# Which binder side chains suit the Arg/Lys-rimmed face of a Synechococcus hemagglutinin-type domain?

The target is a filamentous hemagglutinin N-terminal domain-containing protein from Synechococcus, and the sequence here may be only one domain of it. The binder is an antibody Fv, a VH paired with a VL. Every structure below is a model and every change in binding is a computed prediction; nothing was measured, and whether any of these antibodies really binds is unknown.

Target sequence: MHAQVVGSSGARNLSTQVGGTSSDAVITGGTQRGNKLFHSFSRFDIAPGSSAVFDGSGTNGVGMIFGRIETGPSKLAGPLGGRNWGGASPALMLMNPFGF

Starting binder, VH then VL: VH: QVQLTESGPGLVAPSQSLSITCTVSGFSLIYSELHWVRQPPGKGLEWLVVIYEFDVKDYNSALKSRLSISKDNSKSQVFLKMNSLQTDDTAMYYCARDFEMDYWGQGTTLTVSS VL: DIELTQSPATLSVTPGDSVSLSCRASQSVGKDLHWYQQKSHESPRLLIKYASESESGIPSRFSGSGSGTDFTLSINSVETEDFGMYFCQQDGTDSYTFGGGTKLEIK

The predicted pose of the binder on its target:
């Protein structure tokens, strides 16, 4: 069981960082503009028993999180959430033209 | 290769509205920020507006009441409308890609004159 | 709103001179400051992003430095093709403010 959360490579990677374990992905970094935080992924899948978390450590004033998923459909069969947003609850908006 | 091309009416009378189009190729508009920036003759650059995903937008606060922006991802086009044109809206109008504006169109000239 | 003040407004130099152009923000923008070159009758061209990162294909004589409120574009040994306008621009907020520009002209 593992999360397949892989940040985009190349010039348009938006500085998205993916850490944590193979079962529990931790997403940090990204590109912030005002209250918007942008992330880019080549893959975004969560197997049953696995998780993905957007970690807000080091950010300030984020109200919206955008996730761009670029290469294939996503299966989100485990928990997806956030931590360390300082009491805020940013809206999470994932875009995958290949489907969920 | 990335390309952006602006098209517009060229000449518009005062009090009318501007509608201009940015047509893009060589990249996906779905994931891209698109800006409009203008430059009056002999003057500097003035940022107008940007459109993001999910129809989210940011505006130059001084111009917000007169601007609207939309996009059609299937046509690879971004549209700018500006209302209540005055002669000091005469400028070159550019579209530009991404946060750090790495690619620009050639611009389209708008003249606001009677 | 953030204001960007560029100085000097005009800089007259001889090819081969080394120069520095200043951009000062009215409040901190961190490293979210970019530099553009615009030659007569052309669209702007990105030179330096995030204060100090060279855009692909930009000559090494261009460099950027600074953070927070004070930023500098340096051109080591100006060449004849470098004459034109230079603009700074910030995107550290929900606006994308440009500075007023510096004209680099031949003495």
């Amino acid at each position: 069981m593992h999360a397949q959360v892989v940040g985009s490579s190349g010039a348009r990677n938006l500085s998205t960082q993916v850490g944590g374990t193979s079962s529990d992905a931790v997403i940090t970094g990204g590109t912030q503009r005002g209250n918007k935080l942008f992330h880019s992924f080549s893959r975004f899948d969560i197997a049953p028993g696995s998780s993905a978390v957007f970690d807000g450590s080091g950010t300030n004033g984020v109200g919206m999180i955008f996730g761009r998923i670029e290469t294939g459909p996503s299966k989100l069969a485990g928990p997806l959430g956030g931590r360390n947003w300082g009491g805020a609850s940013p809206a999470l908006m994932l875009m995958n033209p290949f489907g969920f | 290769q990335v390309q952006l091309t602006e098209s517009g009416p060229g000449l518009v009378a005062p009090s009318q509205s501007l509608s201009i189009t940015c047509t893009v190729s060589g990249f996906s508009l779905i994931y891209s920020e698109l800006h409009w920036v203008r430059q009056p003759p002999g003057k500097g650059l003035e940022w107008l507006v940007v459109i993001y995903e999910f129809d989210v937008k940011d505006y130059n606060s001084a111009l917000k009441s007169r601007l609207s922006i939309s996009k059609d991802n299937s046509k690879s086009q971004v549209f700018l409308k500006m209302n209540s044109l005055q002669t000091d809206d005469t400028a070159m109008y550019y579209c530009a890609r991404d946060f750090e504006m790495d690619y620009w169109g050639q611009g389209t000239t708008l003249t606001v004159s009677s | 709103d953030i204001e960007l003040t560029q100085s000097p407004a005009t800089l007259s130099v001889t090819p081969g001179d080394s120069v520095s152009l200043s951009c000062r923000a009215s409040q901190s923008v961190g490293k979210d400051l970019h530099w553009y070159q615009q030659k007569s009758h052309e669209s702007p061209r990105l030179l330096i992003k995030y204060a100090s990162e060279s855009e692909s294909g930009i000559p090494s004589r261009f460099s950027g430095s600074g953070s927070g409120t004070d930023f500098t574009l340096s051109i080591n040994s100006v060449e004849t093709e470098d004459f034109g306008m230079y603009f700074c621009q910030q995107d550290g907020t929900d606006s994308y403010t440009f500075g007023g520009g510096t004209k680099l002209e031949i003495k």

Binder residues carry the prefix H: or L: and are numbered sequentially along each chain, not by an antibody scheme. Residues without a prefix belong to the target.

The site is a strand surface with loops at its edges. Phe38, Phe66, Met93 and Met95 give it a greasy middle, while Arg12, Arg33, Lys36 and Arg68 supply positive charge around and within it. In the starting model, CDR-H1 and CDR-H2 covered the middle, CDR-H3 reached Arg12 and Phe38, and the light chain sat near Arg33 and Gly34. Each variant below is compared with the incumbent, meaning the best design up to that point.

## CDR-H2 over Phe66 and the methionines

The first variant was H:F54N, in CDR-H2. The edit seemed to diminish predicted affinity, so the starting design stayed the incumbent. H:Phe54 had rested against Phe66, Met93 and Met95; H:Asn54 kept only Phe66. Contacts from H:Ile30 and H:Tyr31 in CDR-H1 thinned out too, although L:Asp94 gained a salt bridge with Lys36. A likely reason is that a small polar amide is a poor substitute for an aromatic ring among greasy side chains.

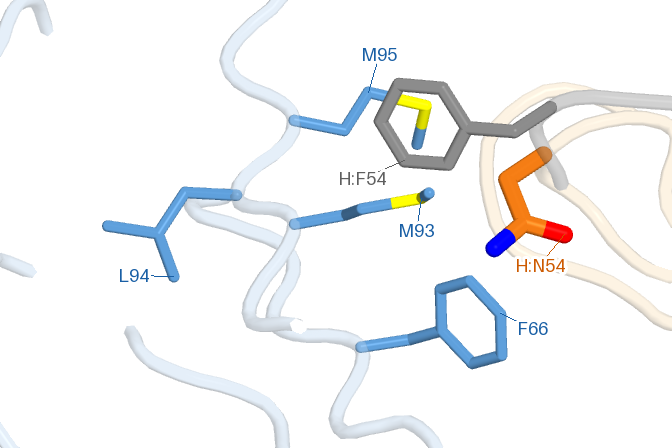
H:F54N in close-up, old side chain gray and new one orange, with the target's Phe66, Met93, Leu94 and Met95 in blue. Here and below, any dashes link polar atoms that lie close in one sampled model; the discussion ignores those that don't recur across predictions.

Two positions along the same loop came H:V56F. Given this edit, predicted binding stayed level, and the incumbent was kept. H:Val56 had touched Met64 and Phe66, and H:Phe56 added Met93. Meanwhile H:Glu53 lost its packing against Arg68, and L:Asp32 lost its salt bridge with Arg33. Those losses may have offset the extra greasy contact.

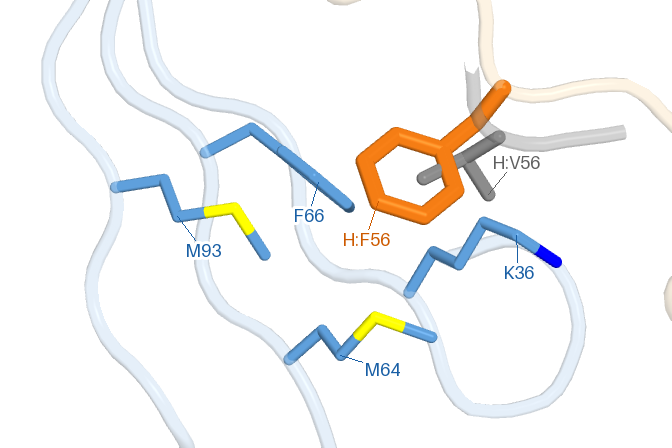
H:V56F in close-up, with the target's Lys36, Met64, Phe66 and Met93.

## CDR-H3 and CDR-H1 at the rim

The next variant joined H:F99Y in CDR-H3 to L:G92I in CDR-L3. For this pair we'd expect binding to be weaker than the incumbent's, so neither edit was carried forward. H:Phe99 had packed against Thr31, Arg33 and Phe38; H:Tyr99 lost Phe38. Position L:92 made only slight contact with Gly34 before and after. The added hydroxyl may have suited the greasy contact poorly, but the two edits were never separated, so the blame can't be assigned.

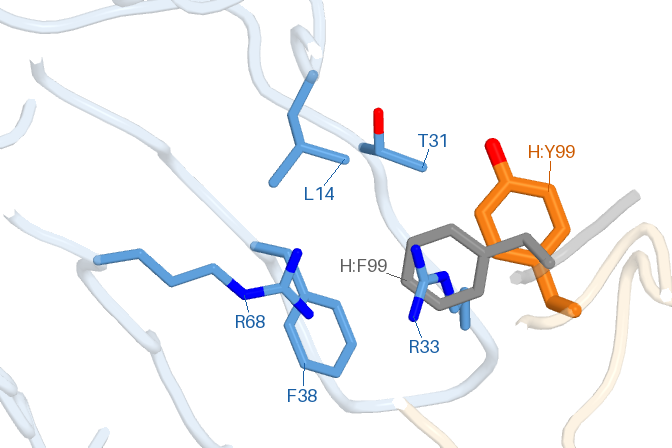
H:F99Y in close-up, with the target's Leu14, Thr31, Arg33, Phe38 and Arg68.

Then H:Y31W, in CDR-H1. Bottom line: predicted binding unaffected, incumbent unchanged. H:Tyr31 had packed against Arg68, Glu70, Met95 and Pro97, with backbone hydrogen bonds to Arg12 and Arg68 and a side-chain hydrogen bond to the backbone of Ile69. H:Trp31 kept the Arg68 backbone bond and most of the packing, but lost Met95 and the other two hydrogen bonds. Retaining a broad aromatic surface may have been enough to compensate.

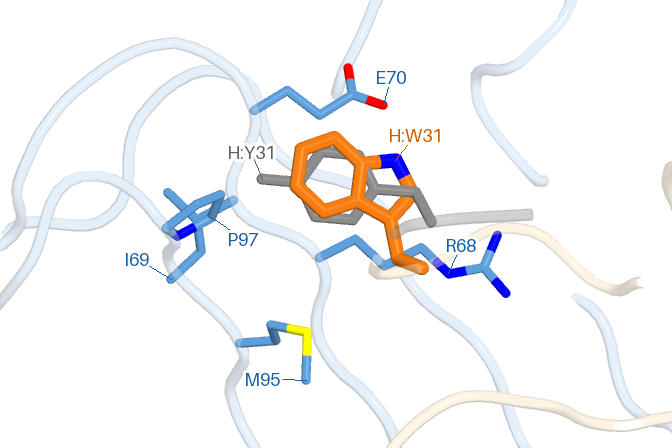
H:Y31W in close-up, with the target's Arg68, Ile69, Glu70, Met95 and Pro97.

## The light chain beside Arg33, Gly34 and Lys36

L:Y50E put an acid into CDR-L2. It seemed to leave predicted affinity intact, and the incumbent stood. L:Tyr50 had made a hydrogen bond to Arg33. L:Glu50 had the opposite charge to that arginine, yet the model showed only a marginal contact and no salt bridge. The original hydrogen bond was perhaps worth little.

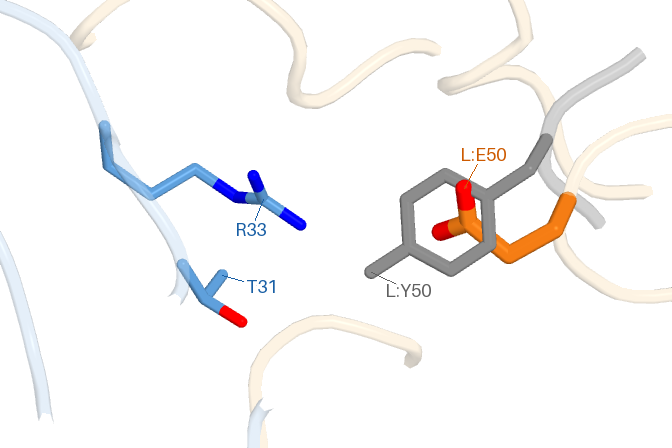
L:Y50E in close-up, with the target's Thr31 and Arg33.

L:G92K came next, in CDR-L3. Predicted binding rose with this edit, and L:Lys92 was carried forward in a new incumbent. L:Gly92 had only grazed Gly34; L:Lys92 made a backbone-to-backbone hydrogen bond with it. Elsewhere, H:Ser32 gained a hydrogen bond to Arg12 and L:Asp94 a salt bridge with Lys36, while H:Glu53 lost Phe38. The new polar contacts may have helped, but the contacts give the lysine side chain itself no clear role.

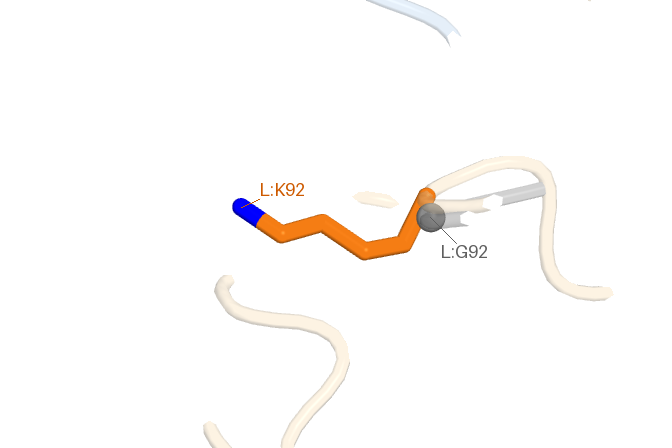
L:G92K in close-up, with no target residue near enough to be drawn.

The following variant paired H:Y52L in CDR-H2 with L:D94N in CDR-L3. We'd expect its binding to be on par with the incumbent's, and neither edit was kept. H:Tyr52 had packed against Lys36 and Phe38, and H:Leu52 held only Phe38. L:Asp94 had a salt bridge with Lys36 and touched Gly34; L:Asn94 replaced these with a hydrogen bond to Lys36. Both new side chains kept a fitting contact, greasy in one case and polar in the other, which may be why little changed.

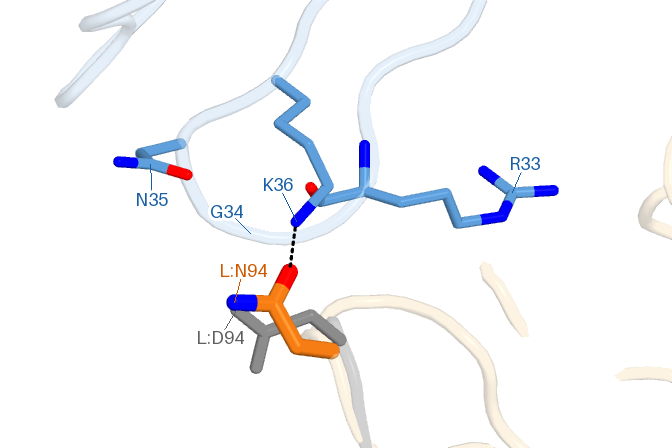
L:D94N in close-up, with the target's Arg33, Gly34, Asn35 and Lys36.

L:D94S tested the light-chain position alone. Bottom line: predicted binding level, incumbent retained. L:Ser94 gave up the salt bridge and made only faint contacts with Arg33, Gly34 and Lys36. It would seem that the Lys36 charge pair at this position contributed little to the prediction.

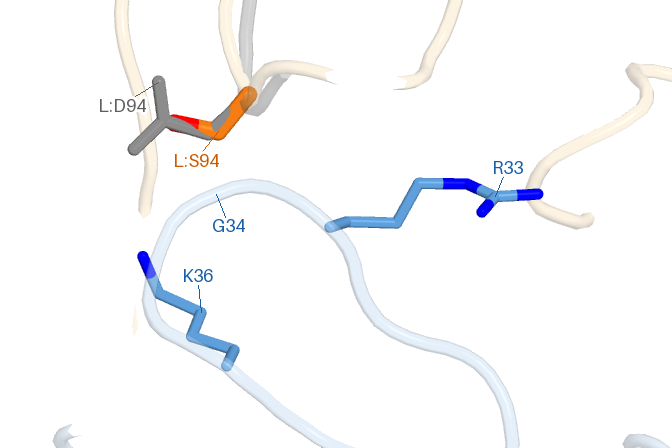
L:D94S in close-up, with the target's Arg33, Gly34 and Lys36.

L:Y50W returned to CDR-L2. It, too, seemed to leave predicted affinity intact, and the tyrosine stayed. The hydrogen bond to Arg33 vanished, leaving L:Trp50 just brushing that residue. H:Glu33 gained a salt bridge with Arg12, while the bonds from H:Ser32 to Arg12 and from L:Lys92 to Gly34 were lost. As with glutamate, losing the Arg33 hydrogen bond appeared to cost little.

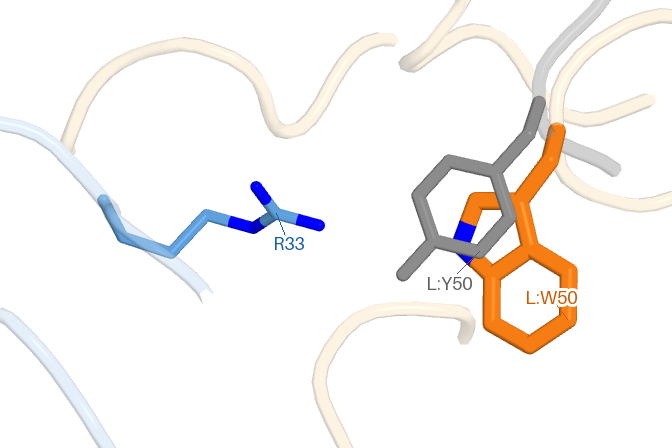
L:Y50W in close-up, with the target's Arg33.

## The heavy chain over the Phe38, Phe66 and Met95 patch

H:V56T changed CDR-H2 to a similarly sized but more polar residue. Predicted binding stayed where it was, and so did the incumbent. Valine and threonine both packed against Lys36 and Phe66. Nearby, H:Glu53 swapped its contacts with Phe66 and Arg68 for one with Phe38, and L:Asp94 lost Gly34. The similar size of the two side chains plausibly explains the level result.

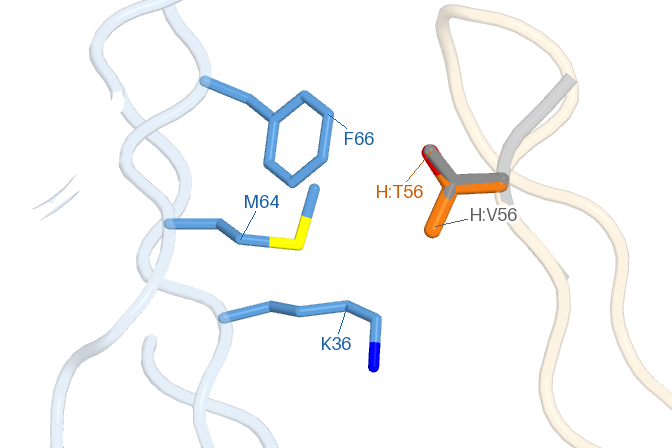
H:V56T in close-up, with the target's Lys36, Met64 and Phe66.

H:E53F replaced an acid in the same loop with an aromatic ring. We'd expect this variant to bind more strongly than the incumbent, and H:Phe53 was carried forward alongside L:Lys92. H:Glu53 had packed against Phe66, Arg68 and Met95 and formed a salt bridge with Arg68. H:Phe53 lost that charge pair but kept all three packing contacts and added Phe38 and Gly67. The prediction improved even though H:Ile30, H:Tyr52 and L:Asp32 each lost a contact. The likely reason is that a large greasy ring suits this mostly nonpolar patch better than a charged side chain.

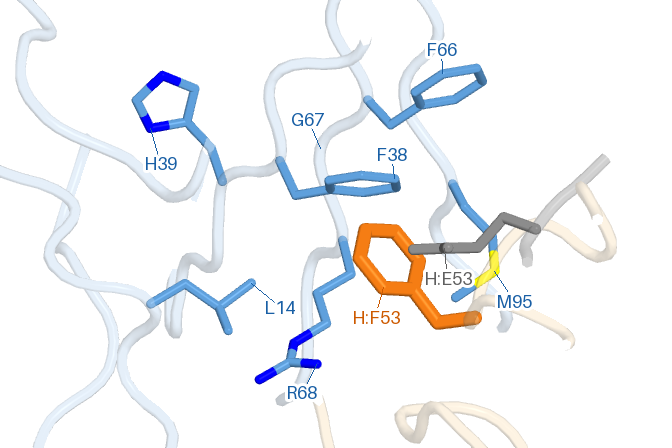
H:E53F in close-up, with the target's Leu14, Phe38, His39, Phe66, Gly67, Arg68 and Met95.

The next variant combined H:Y31F in CDR-H1 with H:F54M in CDR-H2. Bottom line: improved binding, as predicted, and both edits joined the incumbent. H:Phe31 kept the packing against Arg68, Glu70, Met95 and Pro97 and the backbone bond to Arg68, but lost the tyrosine side chain's hydrogen bond to the backbone of Glu70. H:Met54 touched the same Phe66, Met93 and Met95 as phenylalanine had, and H:Ile30 regained Met95. Both new side chains are nonpolar, like much of the surface they face, but the model can't say which edit mattered more.

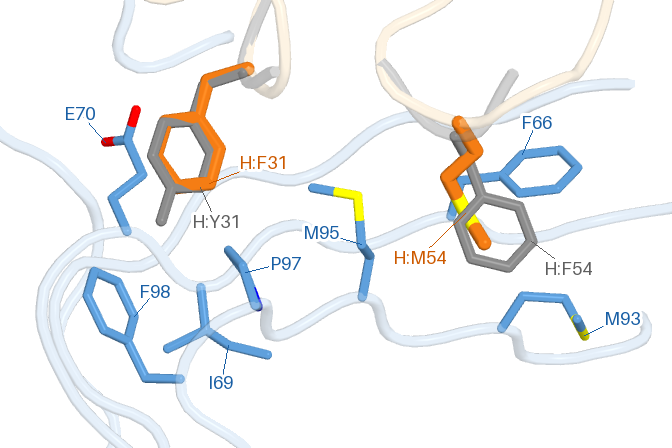
H:Y31F and H:F54M in close-up, with the target's Phe66, Ile69, Glu70, Met93, Met95, Pro97 and Phe98.

## CDR-L2, and CDR-H3 between Arg12 and Phe38

L:Y50R placed a positive charge near Arg33. It seemed to leave affinity intact in the prediction, and the incumbent was unchanged. L:Arg50 had no steady contact with the target, and L:Lys92 lost its bond to Gly34, while L:Asp94 picked up contacts with Arg33 and Gly34. With no close contact, the like charges perhaps had little chance to hurt.

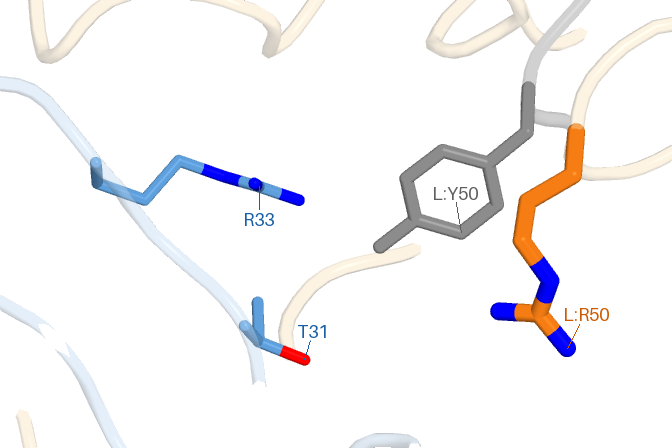
L:Y50R in close-up, with the target's Thr31 and Arg33.

H:D58G in CDR-H2 was then combined with H:F99L in CDR-H3. Predicted binding dropped, and both edits were discarded. H:Asp58 had a salt bridge with Lys36, and H:Gly58 had no steady contact. H:Phe99 had packed against Leu14, Thr31, Arg33 and Phe38; H:Leu99 kept only Thr31 and Arg33. The lost charge pair and the smaller side chain could each have contributed, and their shares remain unknown.

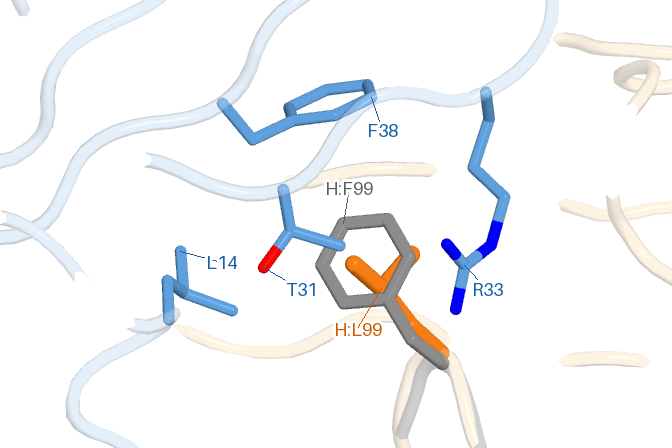
H:F99L in close-up, with the target's Leu14, Thr31, Arg33 and Phe38.

H:R97W removed a positive charge facing Arg12. We'd expect binding on par with the incumbent's, so the arginine stayed. H:Arg97 had packed against Arg12 despite the like charge, and H:Trp97 packed there as well. L:Tyr96 gained a hydrogen bond to Arg33, while H:Ser32 lost its bond to Arg12. Relief from repulsion may have been balanced by such losses.

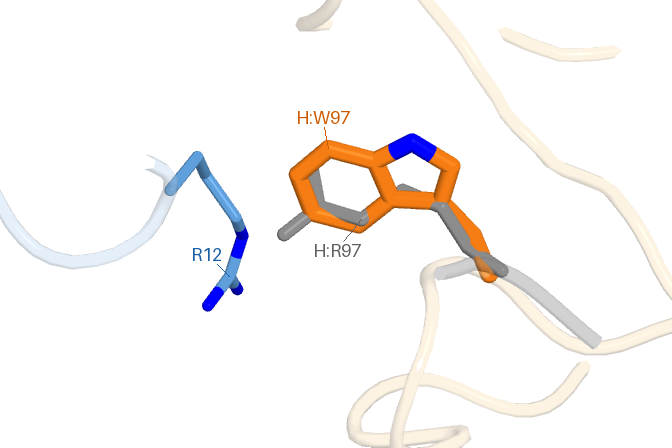
H:R97W in close-up, with the target's Arg12.

H:D98W and H:F99S changed neighboring CDR-H3 residues together. Bottom line: poorer predicted binding, with neither edit kept. H:Asp98 had a salt bridge with Arg12, which H:Trp98 merely grazed. H:Ser99 lost all the packing of H:Phe99. Losing an opposite charge and a large aromatic ring are both plausible causes, but they can't be separated here.

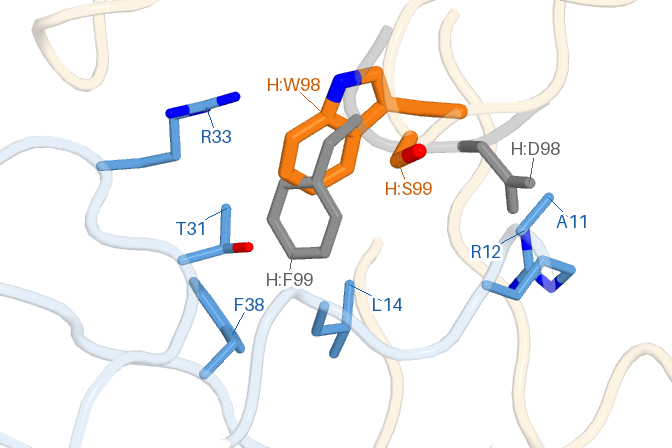
H:D98W and H:F99S in close-up, with the target's Ala11, Arg12, Leu14, Thr31, Arg33 and Phe38.

H:R97H in CDR-H3 was paired with L:D91Y in CDR-L3. Together they seemed to leave predicted affinity intact, and the incumbent was kept. H:His97 scarcely met Arg12. L:Tyr91 still packed against Arg33 but lost the salt bridge and backbone hydrogen bond of L:Asp91. New contacts from H:Tyr52 and L:Tyr96 to Arg33 may have made up for this, though the pairing hides any opposing effects.

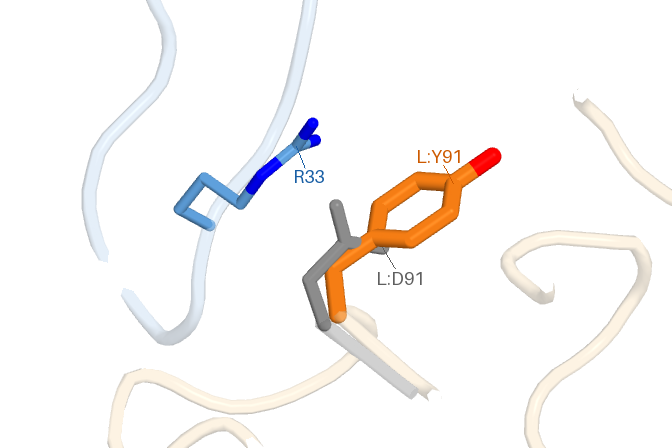
L:D91Y in close-up, with the target's Arg33.

The overall best was therefore the design carrying L:G92K, H:E53F, H:Y31F and H:F54M, predicted to bind far better than the start.

Final binder, VH then VL: VH: QVQLTESGPGLVAPSQSLSITCTVSGFSLIFSELHWVRQPPGKGLEWLVVIYFMDVKDYNSALKSRLSISKDNSKSQVFLKMNSLQTDDTAMYYCARDFEMDYWGQGTTLTVSS VL: DIELTQSPATLSVTPGDSVSLSCRASQSVGKDLHWYQQKSHESPRLLIKYASESESGIPSRFSGSGSGTDFTLSINSVETEDFGMYFCQQDKTDSYTFGGGTKLEIK

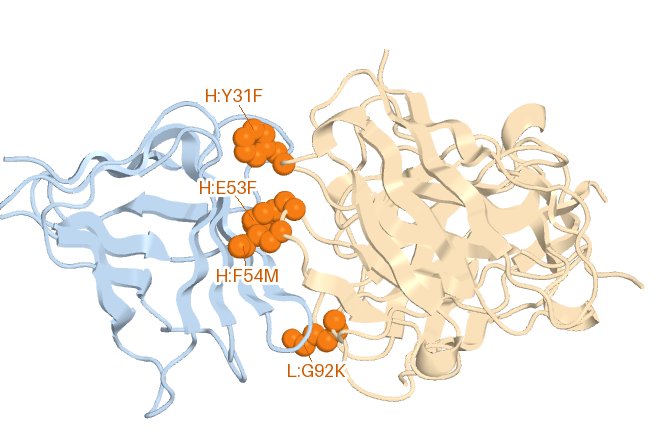
The whole final complex, target pale blue and binder pale orange, with the side chains that differ from the start as orange spheres.

## What this target wants from a binder

The predictions favored a greasy heavy-chain center. At H:53, a large aromatic ring over Phe38, Phe66 and Met95 outdid an acid, even at the cost of a salt bridge. At H:54, asparagine looked poor, while methionine appeared in an improved pair, so a sizeable nonpolar side chain is the safer choice. H:31 suited an aromatic residue, and the tyrosine hydroxyl seemed dispensable.

H:Phe99 deserves protection, with some doubt: tyrosine, leucine and serine there all lost contact with Phe38 and all fared worse, but always alongside another edit. The acids H:Asp58 and H:Asp98, facing Lys36 and Arg12, are also worth keeping, though neither was tested alone.

Other positions looked forgiving. H:56 accepted phenylalanine or threonine, L:50 accepted glutamate, tryptophan or arginine, and L:94 accepted serine. H:97 accepted tryptophan, so removing its like charge near Arg12 brought no expected gain. At L:92, lysine was favored for reasons the contacts leave unclear.

The main things to avoid are small polar residues in the greasy middle and the loss of H:Phe99's broad packing. A lone contact at the light-chain edge seems a weaker guide: several came or went with no predicted change in binding.